Editing a nanobody against the RNA-binding domain of rice Dicer homolog 3b

An exposed sheet in which leucine, valine and isoleucine lie among charged and polar side chains poses a chemical problem: a binder has to cover the oily patches without leaving their polar neighbors short of hydrogen-bond partners. The site here was such a sheet, bordered by a helix, on the double-stranded RNA-binding (DRBM) domain of endoribonuclease Dicer homolog 3b from Oryza sativa subsp. japonica.

Target sequence: LALPPYRELLELCSHIGCFLNSKCTSKGEEVIIEMSLQLRDELLVAQGHDRNKKRAKAKAASRILADLKQ

Starting binder, a 125-residue nanobody: EVQLVESGGGVVQPGGSLRLSCAASGFTVSDSPLYWYRQAAGIERELIAYILPLDNTYYVDSVKGRFTISRDNSENTMYLQMNSLRAEDTGLYYCARGPFDPETNRVSRGDDKHWGQGTLVTVSS

Co-folded model of the target and the binder:
């Protein structure tokens, strides 16, 4: 019913014409996803940390989405 | 207490190379978004590259493939390696730091950047 945060963010970025930059890093069993979104006058950056990659990605995307909806 | 000091600018012929340094104090370079901007005479500063705490990098199209951003955490310094320089690369180059709180993973917003004073790059034949 609701889109996962990462897919919601990708659709929003496509709509507003921005590129979502993302990098995945593993440390031991931890996955860290770092996302950035360059807007006209600012850069939004967030990290998500989890043992599961999809959950880490969802956390990072949710943080970016929260800042966009402000 | 946050300070950024650029160095490494100079005069170079087209096709030449320069390496710019951005020495940081008052914060750890691995903990913040870091940027290079440039400003040609008579125009606003423009972003050219950034590097994020996990080494996620971005370059604008005009420098992609020619410039490389990096950092050395042991020297607390960010670098910009500039190759295949062109006349249009002439300008004042600034490094900047954006706020990022790793505890809350807060994103950078607005005009909260700390700026260096700039280093001049002149590309002329």
């Amino acid at each position: 019913l609701a889109l996962p945060p990462y897919r919601e963010l990708l659709e929003l970025c496509s709509h507003i014409g921005c590129f979502l930059n993302s990098k995945c890093t593993s440390k031991g069993e931890e996955v860290i996803i770092e996302m950035s979104l360059q807007l006209r006058d600012e850069l939004l950056v967030a990290q998500g940390h989890d043992r599961n990659k999809k959950r880490a990605k969802a956390k990072a995307a949710s943080r970016i989405l929260a800042d966009l909806k402000q | 207490e946050v300070q950024l000091v650029e160095s490494g600018g100079g005069v170079v012929q087209p096709g030449g190379s320069l390496r710019l340094s951005c020495a940081a104090s008052g914060f750890t370079v691995s903990d913040s978004p870091l940027y290079w901007y440039r400003q040609a005479a008579g125009i606003e500063r423009e972003l050219i590259a950034y590097i994020l705490p996990l080494d996620n990098t971005y370059y604008v199209d005009s420098v992609k493939g020619r410039f490389t951003i990096s950092r050395d955490n042991s020297e607390n310094t960010m670098y910009l390696q500039m190759n295949s320089l062109r006349a249009e690369d002439t300008g004042l180059y600034y490094c900047a730091r954006g706020p990022f709180d790793p505890e809350t993973n807060r994103v950078s917003r607005g005009d909260d950047k700390h700026w260096g004073q700039g280093t001049l790059v002149t590309v002329s034949s």

Every structure and every effect on binding described here came from computation, and none from experiment. At each step a script edited the baseline, meaning the best design so far. Residues are numbered sequentially along each chain, not by an antibody scheme, and CDR1, CDR2 and CDR3 are the nanobody's variable loops.

1. The edit p.Phe100Trp enlarged a CDR3 ring that rested against target Gln47. Against the target, it made for a binder predicted to be about as good as before, and the baseline stood. Tryptophan reached target Val45 as well as Gln47, but binder Arg109 and Gly110 each lost a contact with target Glu42. The gain and the losses may have cancelled.

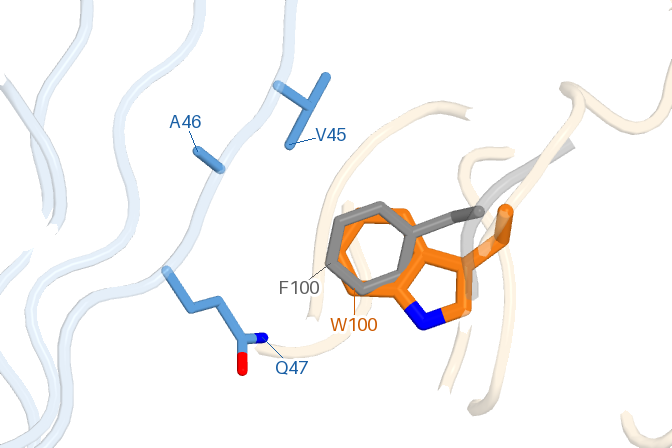
The edit p.Phe100Trp near target Val45 and Gln47, with the old side chain gray, the new one orange and target residues blue. Each close-up shows one of several predicted models, with close polar atoms joined by dashes; only those that persist from model to model count as bonds in the text.

2. Also in CDR3, p.Asn105Leu replaced an amide that lay against target Gln47. It seemed to leave predicted affinity higher, and it entered the baseline. Leucine touched target Gln47, His49 and Arg63 and formed a backbone-to-backbone hydrogen bond with Gln47, although binder Gly110 lost its bond to target Glu42. Even polar side chains offer carbon surfaces, and leucine probably covered these better than asparagine had.

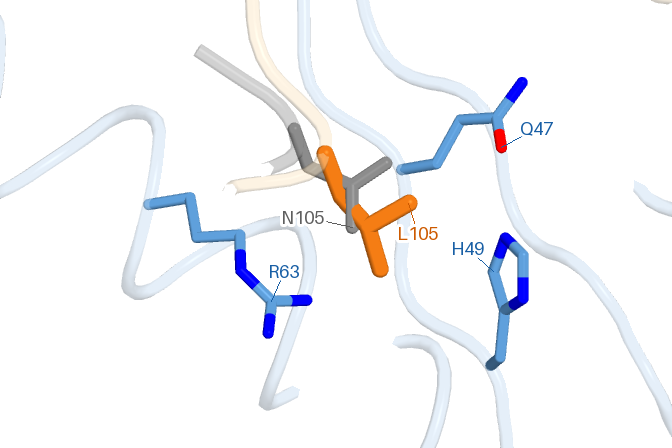
The edit p.Asn105Leu with target Gln47, His49 and Arg63.

3. The binder was changed by p.Arg106Leu, at a CDR3 arginine that touched target Ala46 and formed a salt bridge with Asp67 on the target helix. What followed for predicted binding was impairment, so the edit was dropped. Leucine met target Val45 through both packing and a backbone hydrogen bond, while contacts from binder Leu54 to target Lys23 and binder Arg109 to target Asp67 disappeared. The new contacts apparently could not repay the lost charge pair.

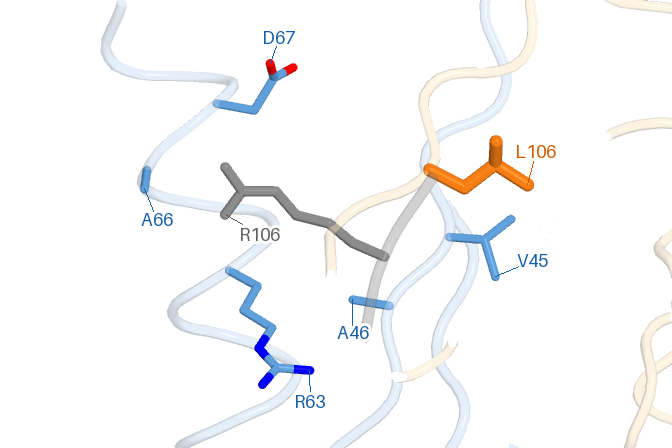
The edit p.Arg106Leu with target Val45, Ala46 and Asp67.

4. In CDR2, p.Leu52Lys replaced a leucine seated against target Glu34 and Val45. This made for a far worse binder in the prediction, and the baseline stayed. The variant could not be placed reliably on the target, leaving its contacts unknown. Lysine might in principle pair with the glutamate, but a close nonpolar fit beside the valine probably mattered more.

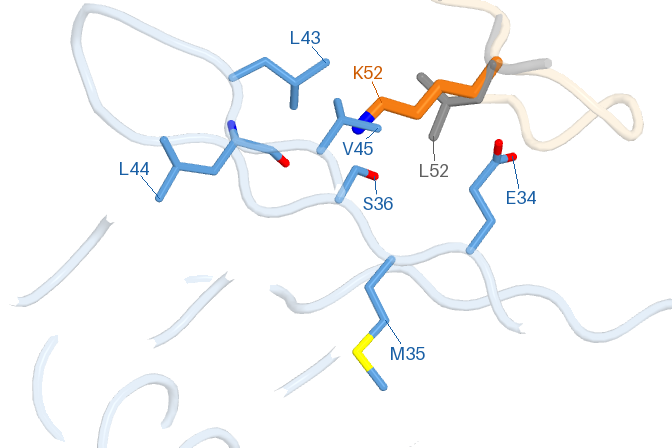
The edit p.Leu52Lys, laid onto the baseline pose, with target Glu34, Leu43 and Val45.

5. This step combined p.Pro53Arg in CDR2 with p.Arg106Ile in CDR3. The proline only grazed target Glu34 and Gln47, whereas the arginine held target Ala46 and Asp67. The pair appeared to leave predicted affinity far lower and was discarded. No dependable complex emerged. Losing the salt bridge or the proline's restraint on its loop could each have contributed.

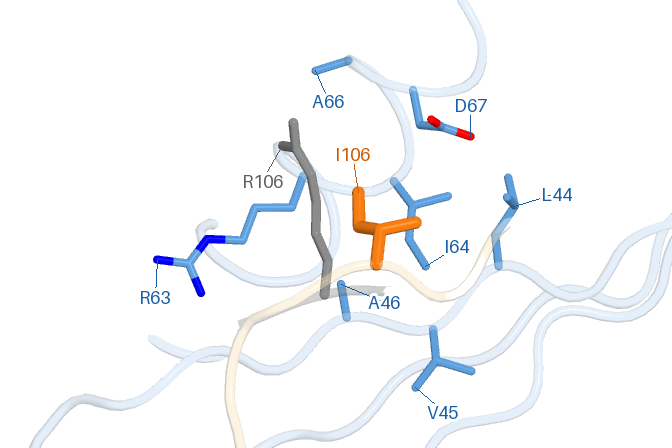
The edit p.Arg106Ile with target Ala46, Arg63 and Asp67.

6. CDR2 was changed by p.Tyr50Lys and p.Thr57Gln. The tyrosine hydrogen-bonded to target Asn21 and Ser36 and lay against Ser36 and Leu43, while the threonine had a backbone hydrogen bond to target Asn21. Severe impairment of modelled binding followed, and neither edit was kept. The binder's position became uncertain. Removing a ring that served both polar and oily neighbors was a plausible cause, though the edits were not tested apart.

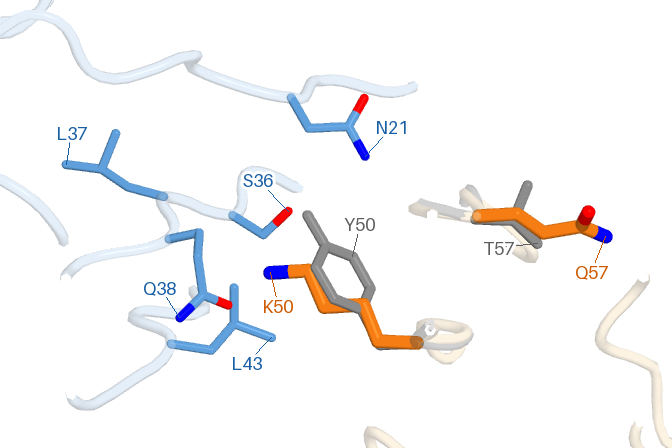
The edits p.Tyr50Lys and p.Thr57Gln, laid onto the baseline pose, with target Asn21, Ser36 and Leu43.

7. The edit p.Leu54Glu replaced a CDR2 leucine that touched target Thr25, Ile32 and Glu34 and had backbone hydrogen bonds to target Lys23 and Glu34. It made for a much poorer predicted binder and was set aside. No trustworthy arrangement was available to inspect, but a charged group presumably suited target Ile32 poorly, and an acid may also have been repelled by target Glu34.

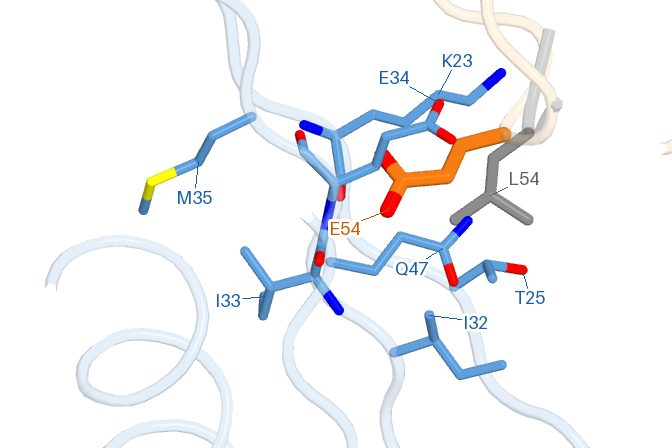
The edit p.Leu54Glu, laid onto the baseline pose, with target Thr25, Ile32 and Glu34.

8. This step paired p.Pro33Ile in CDR1 with p.Asp55Gly in CDR2. The proline contacted target Val45, and the aspartate brushed target Lys23 and Glu34. Together they seemed to raise computed affinity, and both joined the baseline. Isoleucine kept the valine contact, while glycine scarcely met the target. Binder Asn56 switched its hydrogen bond from target Asn21 to Glu34, and binder Phe100 and Val107 gained contacts with target Val45 and Leu44, respectively. Binder Leu54 lost its links to target Lys23 and Thr25. Removing an acid near target Glu34 may have helped, but neither edit could be credited alone.

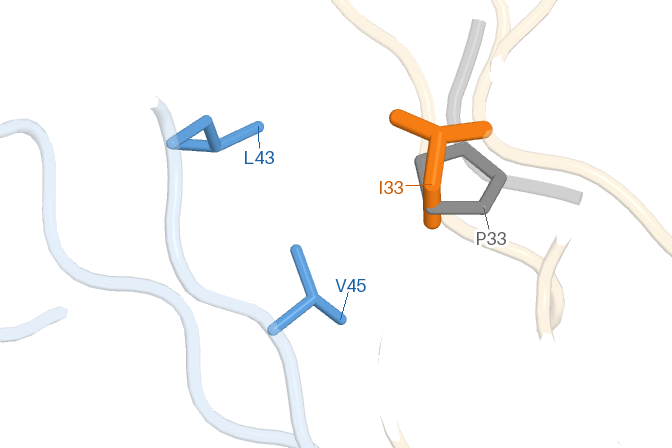
The edit p.Pro33Ile with target Leu43 and Val45.

9. The binder was changed by p.Leu52Ile and p.Gly55Asn, where the leucine lay on target Glu34 and Val45 and the glycine just reached Glu34. Predicted binding was impaired, and the baseline held. Isoleucine kept both partners, and asparagine grazed target Lys23. Binder Leu47 and Leu54 gained contacts, but hydrogen bonds from binder Asn56 to target Glu34 and binder Thr104 to target Arg63 were lost. Either the altered branching or the loss of glycine's flexibility may have disturbed the fit.

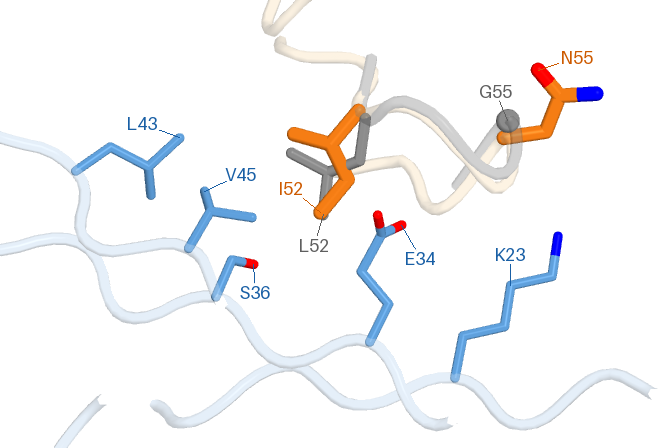
The edits p.Leu52Ile and p.Gly55Asn with target Lys23, Glu34 and Val45.

10. The edit p.Pro99Tyr replaced a CDR3 proline that had no lasting contact with the target. It made for a better predicted binder and was carried forward. Tyrosine likewise made no consistent contact, so the interface did not explain the gain. An effect on the loop's shape was one possibility.

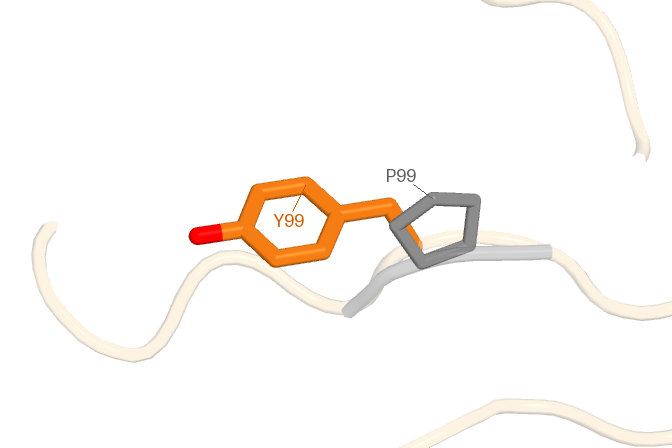
The edit p.Pro99Tyr, with no target residue near enough to be drawn.

11. With p.Arg106Ala, a methyl group replaced the CDR3 side chain that lay against target Ala46 and paired with Asp67. This seemed to leave expected affinity lower, and arginine was retained. Alanine touched target Arg63, binder Arg109 took up a salt bridge with target Asp67, and CDR2 contacts around target Asn21 and Glu34 were rearranged. As with leucine in step 3, the original charge pair was probably missed, even with another arginine standing in.

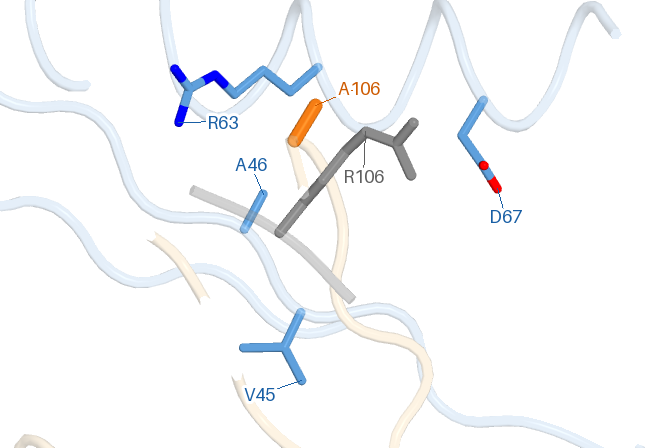
The edit p.Arg106Ala with target Ala46, Arg63 and Asp67.

12. The binder was changed by p.Leu52Lys and p.Arg109Ile. The leucine covered target Glu34 and Val45. The CDR3 arginine lay along target Glu42, Leu44 and Asp67, forming a salt bridge with Glu42 and a hydrogen bond to the Asp67 backbone. A large predicted impairment followed, and both edits were rejected. The complex could not be modelled with confidence. The lysine edit had been very damaging alone in step 4, so the cost of losing this arginine remained unknown.

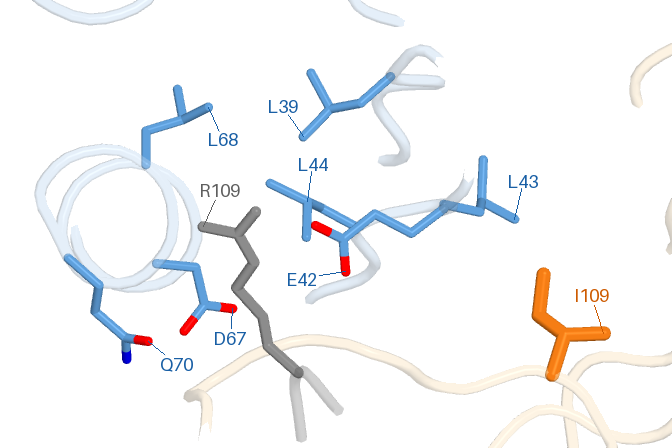
The edit p.Arg109Ile, laid onto the baseline pose, with target Glu42, Leu44 and Asp67.

13. This step joined p.Leu54Asp to p.Leu105Asn. The first leucine contacted target Ile32 and Glu34, and the second target Gln47, His49 and Arg63. The pair made for a far weaker modelled binder and was not adopted. No reliable placement was found. One edit reversed the gain of step 2 and the other put an acid where step 7 had, so both probably contributed.

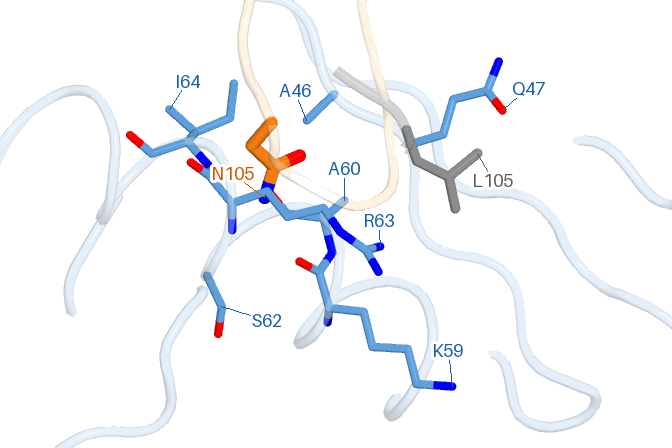
The edit p.Leu105Asn, laid onto the baseline pose, with target Gln47 and Arg63.

14. In CDR2, p.Asn56Lys replaced an amide that leaned on target Lys23 and hydrogen-bonded to target Glu34. It appeared to lower predicted affinity, and the baseline was unchanged. The new lysine only skimmed target Asn21 and Lys23. Binder Leu54 gained contact with target Lys23, but binder Tyr50 lost its hold on target Asn21 and Ser36. A short neutral amide probably fitted between the target's opposite charges better than a long cation did.

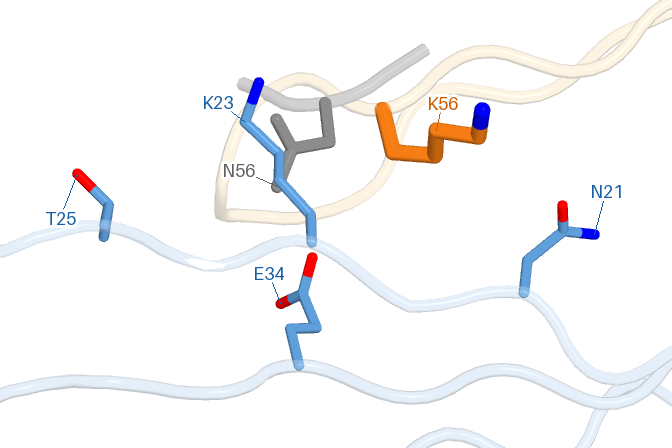
The edit p.Asn56Lys with target Asn21, Lys23 and Glu34.

15. The binder was changed by p.Leu54Asp alone, at the leucine that touched target Ile32 and Glu34 and had a backbone hydrogen bond to the latter. What followed was a steep fall in computed binding, and the edit was dropped. The binding geometry was again unresolved. Acids of both lengths had now failed individually, which suggested a problem with charge or lost nonpolar surface more than with reach.

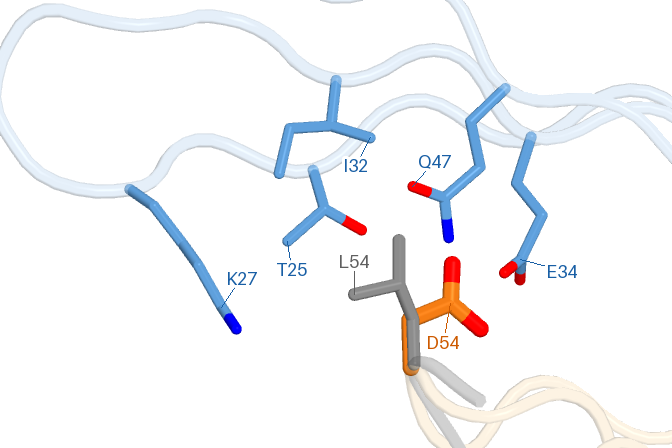
The edit p.Leu54Asp, laid onto the baseline pose, with target Ile32 and Glu34.

16. Two CDR3 edits came together, p.Leu105Ser and p.Gly110Arg. The leucine spanned target Gln47, His49 and Arg63, while the glycine lay at the fringe of target Glu42. They made for a far worse predicted binder, and neither was retained. Serine hardly reached target Arg63, arginine found no stable partner, and binder Tyr50 and Tyr58 lost contact with target Asn21. Loss of the leucine's packing was a likely cause, though this step did not isolate it.

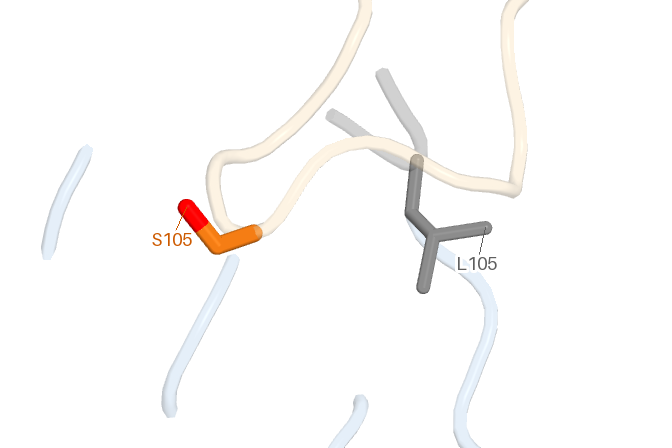
The edit p.Leu105Ser, with the old binder laid onto the new pose and no target residue near enough to be drawn.

17. The edits p.Leu54Lys and p.Tyr58Lys put two positive charges into CDR2, where the leucine met target Ile32 and Glu34 and the tyrosine rested on target Asn21. They seemed to leave modelled affinity far lower and were discarded. No convincing docked structure resulted. Taken with the acids, this suggested that binder position 54 needed nonpolar character, although the tyrosine's removal may have shared the blame.

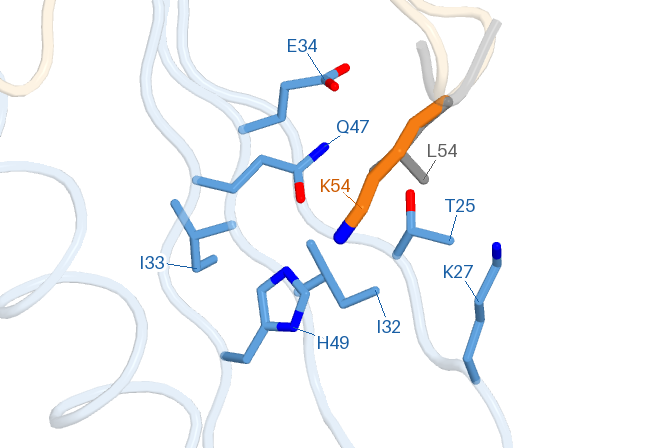
The edit p.Leu54Lys, laid onto the baseline pose, with target Lys27, Ile32 and Glu34.

18. CDR3 was changed by p.Phe100Gly, which removed the ring lying over target Val45 and Gln47. Predicted binding was greatly impaired, so phenylalanine stayed. Glycine made no persistent contact and the binder shifted. Its Leu105 reached target Val45, but its Asn56, Tyr58 and Thr104 each lost an interaction. Since tryptophan had been tolerated, a bulky ring here probably helped to seat the whole binder.

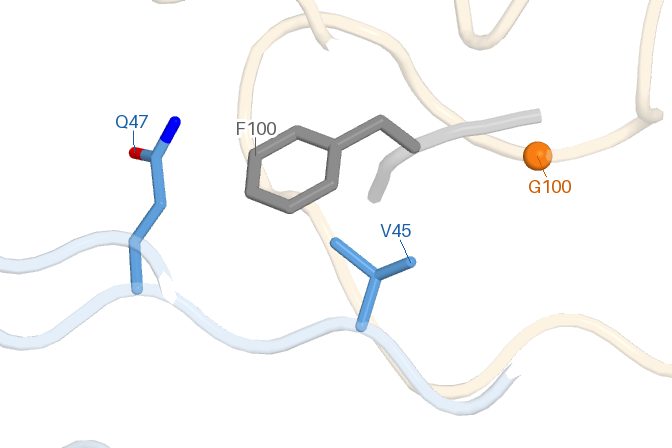
The edit p.Phe100Gly with target Val45 and Gln47.

19. The edit p.Tyr58Trp enlarged the CDR2 ring that rested on target Asn21. Against the target, it made for an essentially unchanged binder in the prediction, and the baseline was kept. Tryptophan lay against target Gln38 instead, apparently trading one amide contact for another of similar worth.

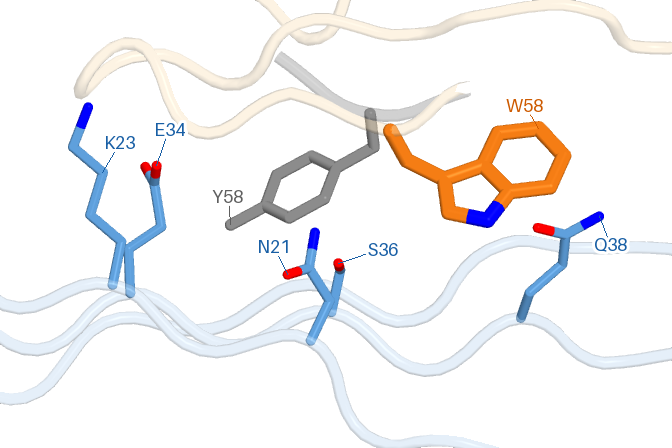
The edit p.Tyr58Trp with target Asn21 and Gln38.

The best design overall was the baseline set in step 10, carrying p.Pro33Ile, p.Asp55Gly, p.Pro99Tyr and p.Asn105Leu. It was predicted to bind far better than the starting nanobody, with moderate confidence in the modelled interface.

Final sequence: EVQLVESGGGVVQPGGSLRLSCAASGFTVSDSILYWYRQAAGIERELIAYILPLGNTYYVDSVKGRFTISRDNSENTMYLQMNSLRAEDTGLYYCARGYFDPETLRVSRGDDKHWGQGTLVTVSS

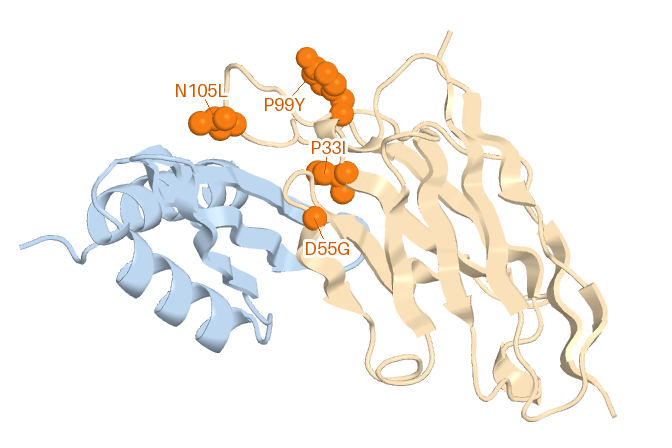
The whole final complex, with the target pale blue, the binder pale orange and side chains that differ from the start as orange spheres.

For this target, the predictions favored nonpolar cover across the sheet. That meant binder Leu52 against target Glu34 and Val45, binder Leu54 against target Ile32, a large aromatic ring at binder position 100 over target Val45 and Gln47, and binder Leu105 among target Gln47, His49 and Arg63. They also favored binder Ile33 and Gly55 as a pair, and binder Tyr99 for reasons the contacts did not reveal.

Around that cover, the preferred designs kept specific polar partners: arginine at binder position 106 for target Asp67, and a short neutral amide at binder position 56 for target Glu34. Binder Tyr50 bonded to target Asn21 and Ser36, and binder Arg109 paired with target Glu42, although neither was edited alone.

The predictions argued against lysine at binder positions 52 and 56, charge at 54, small side chains at 100 and 105, and loss of the arginine at 106. A nearby target glutamate was not reason enough to add a positive charge, since every variant that introduced a lysine or arginine was predicted to bind less well.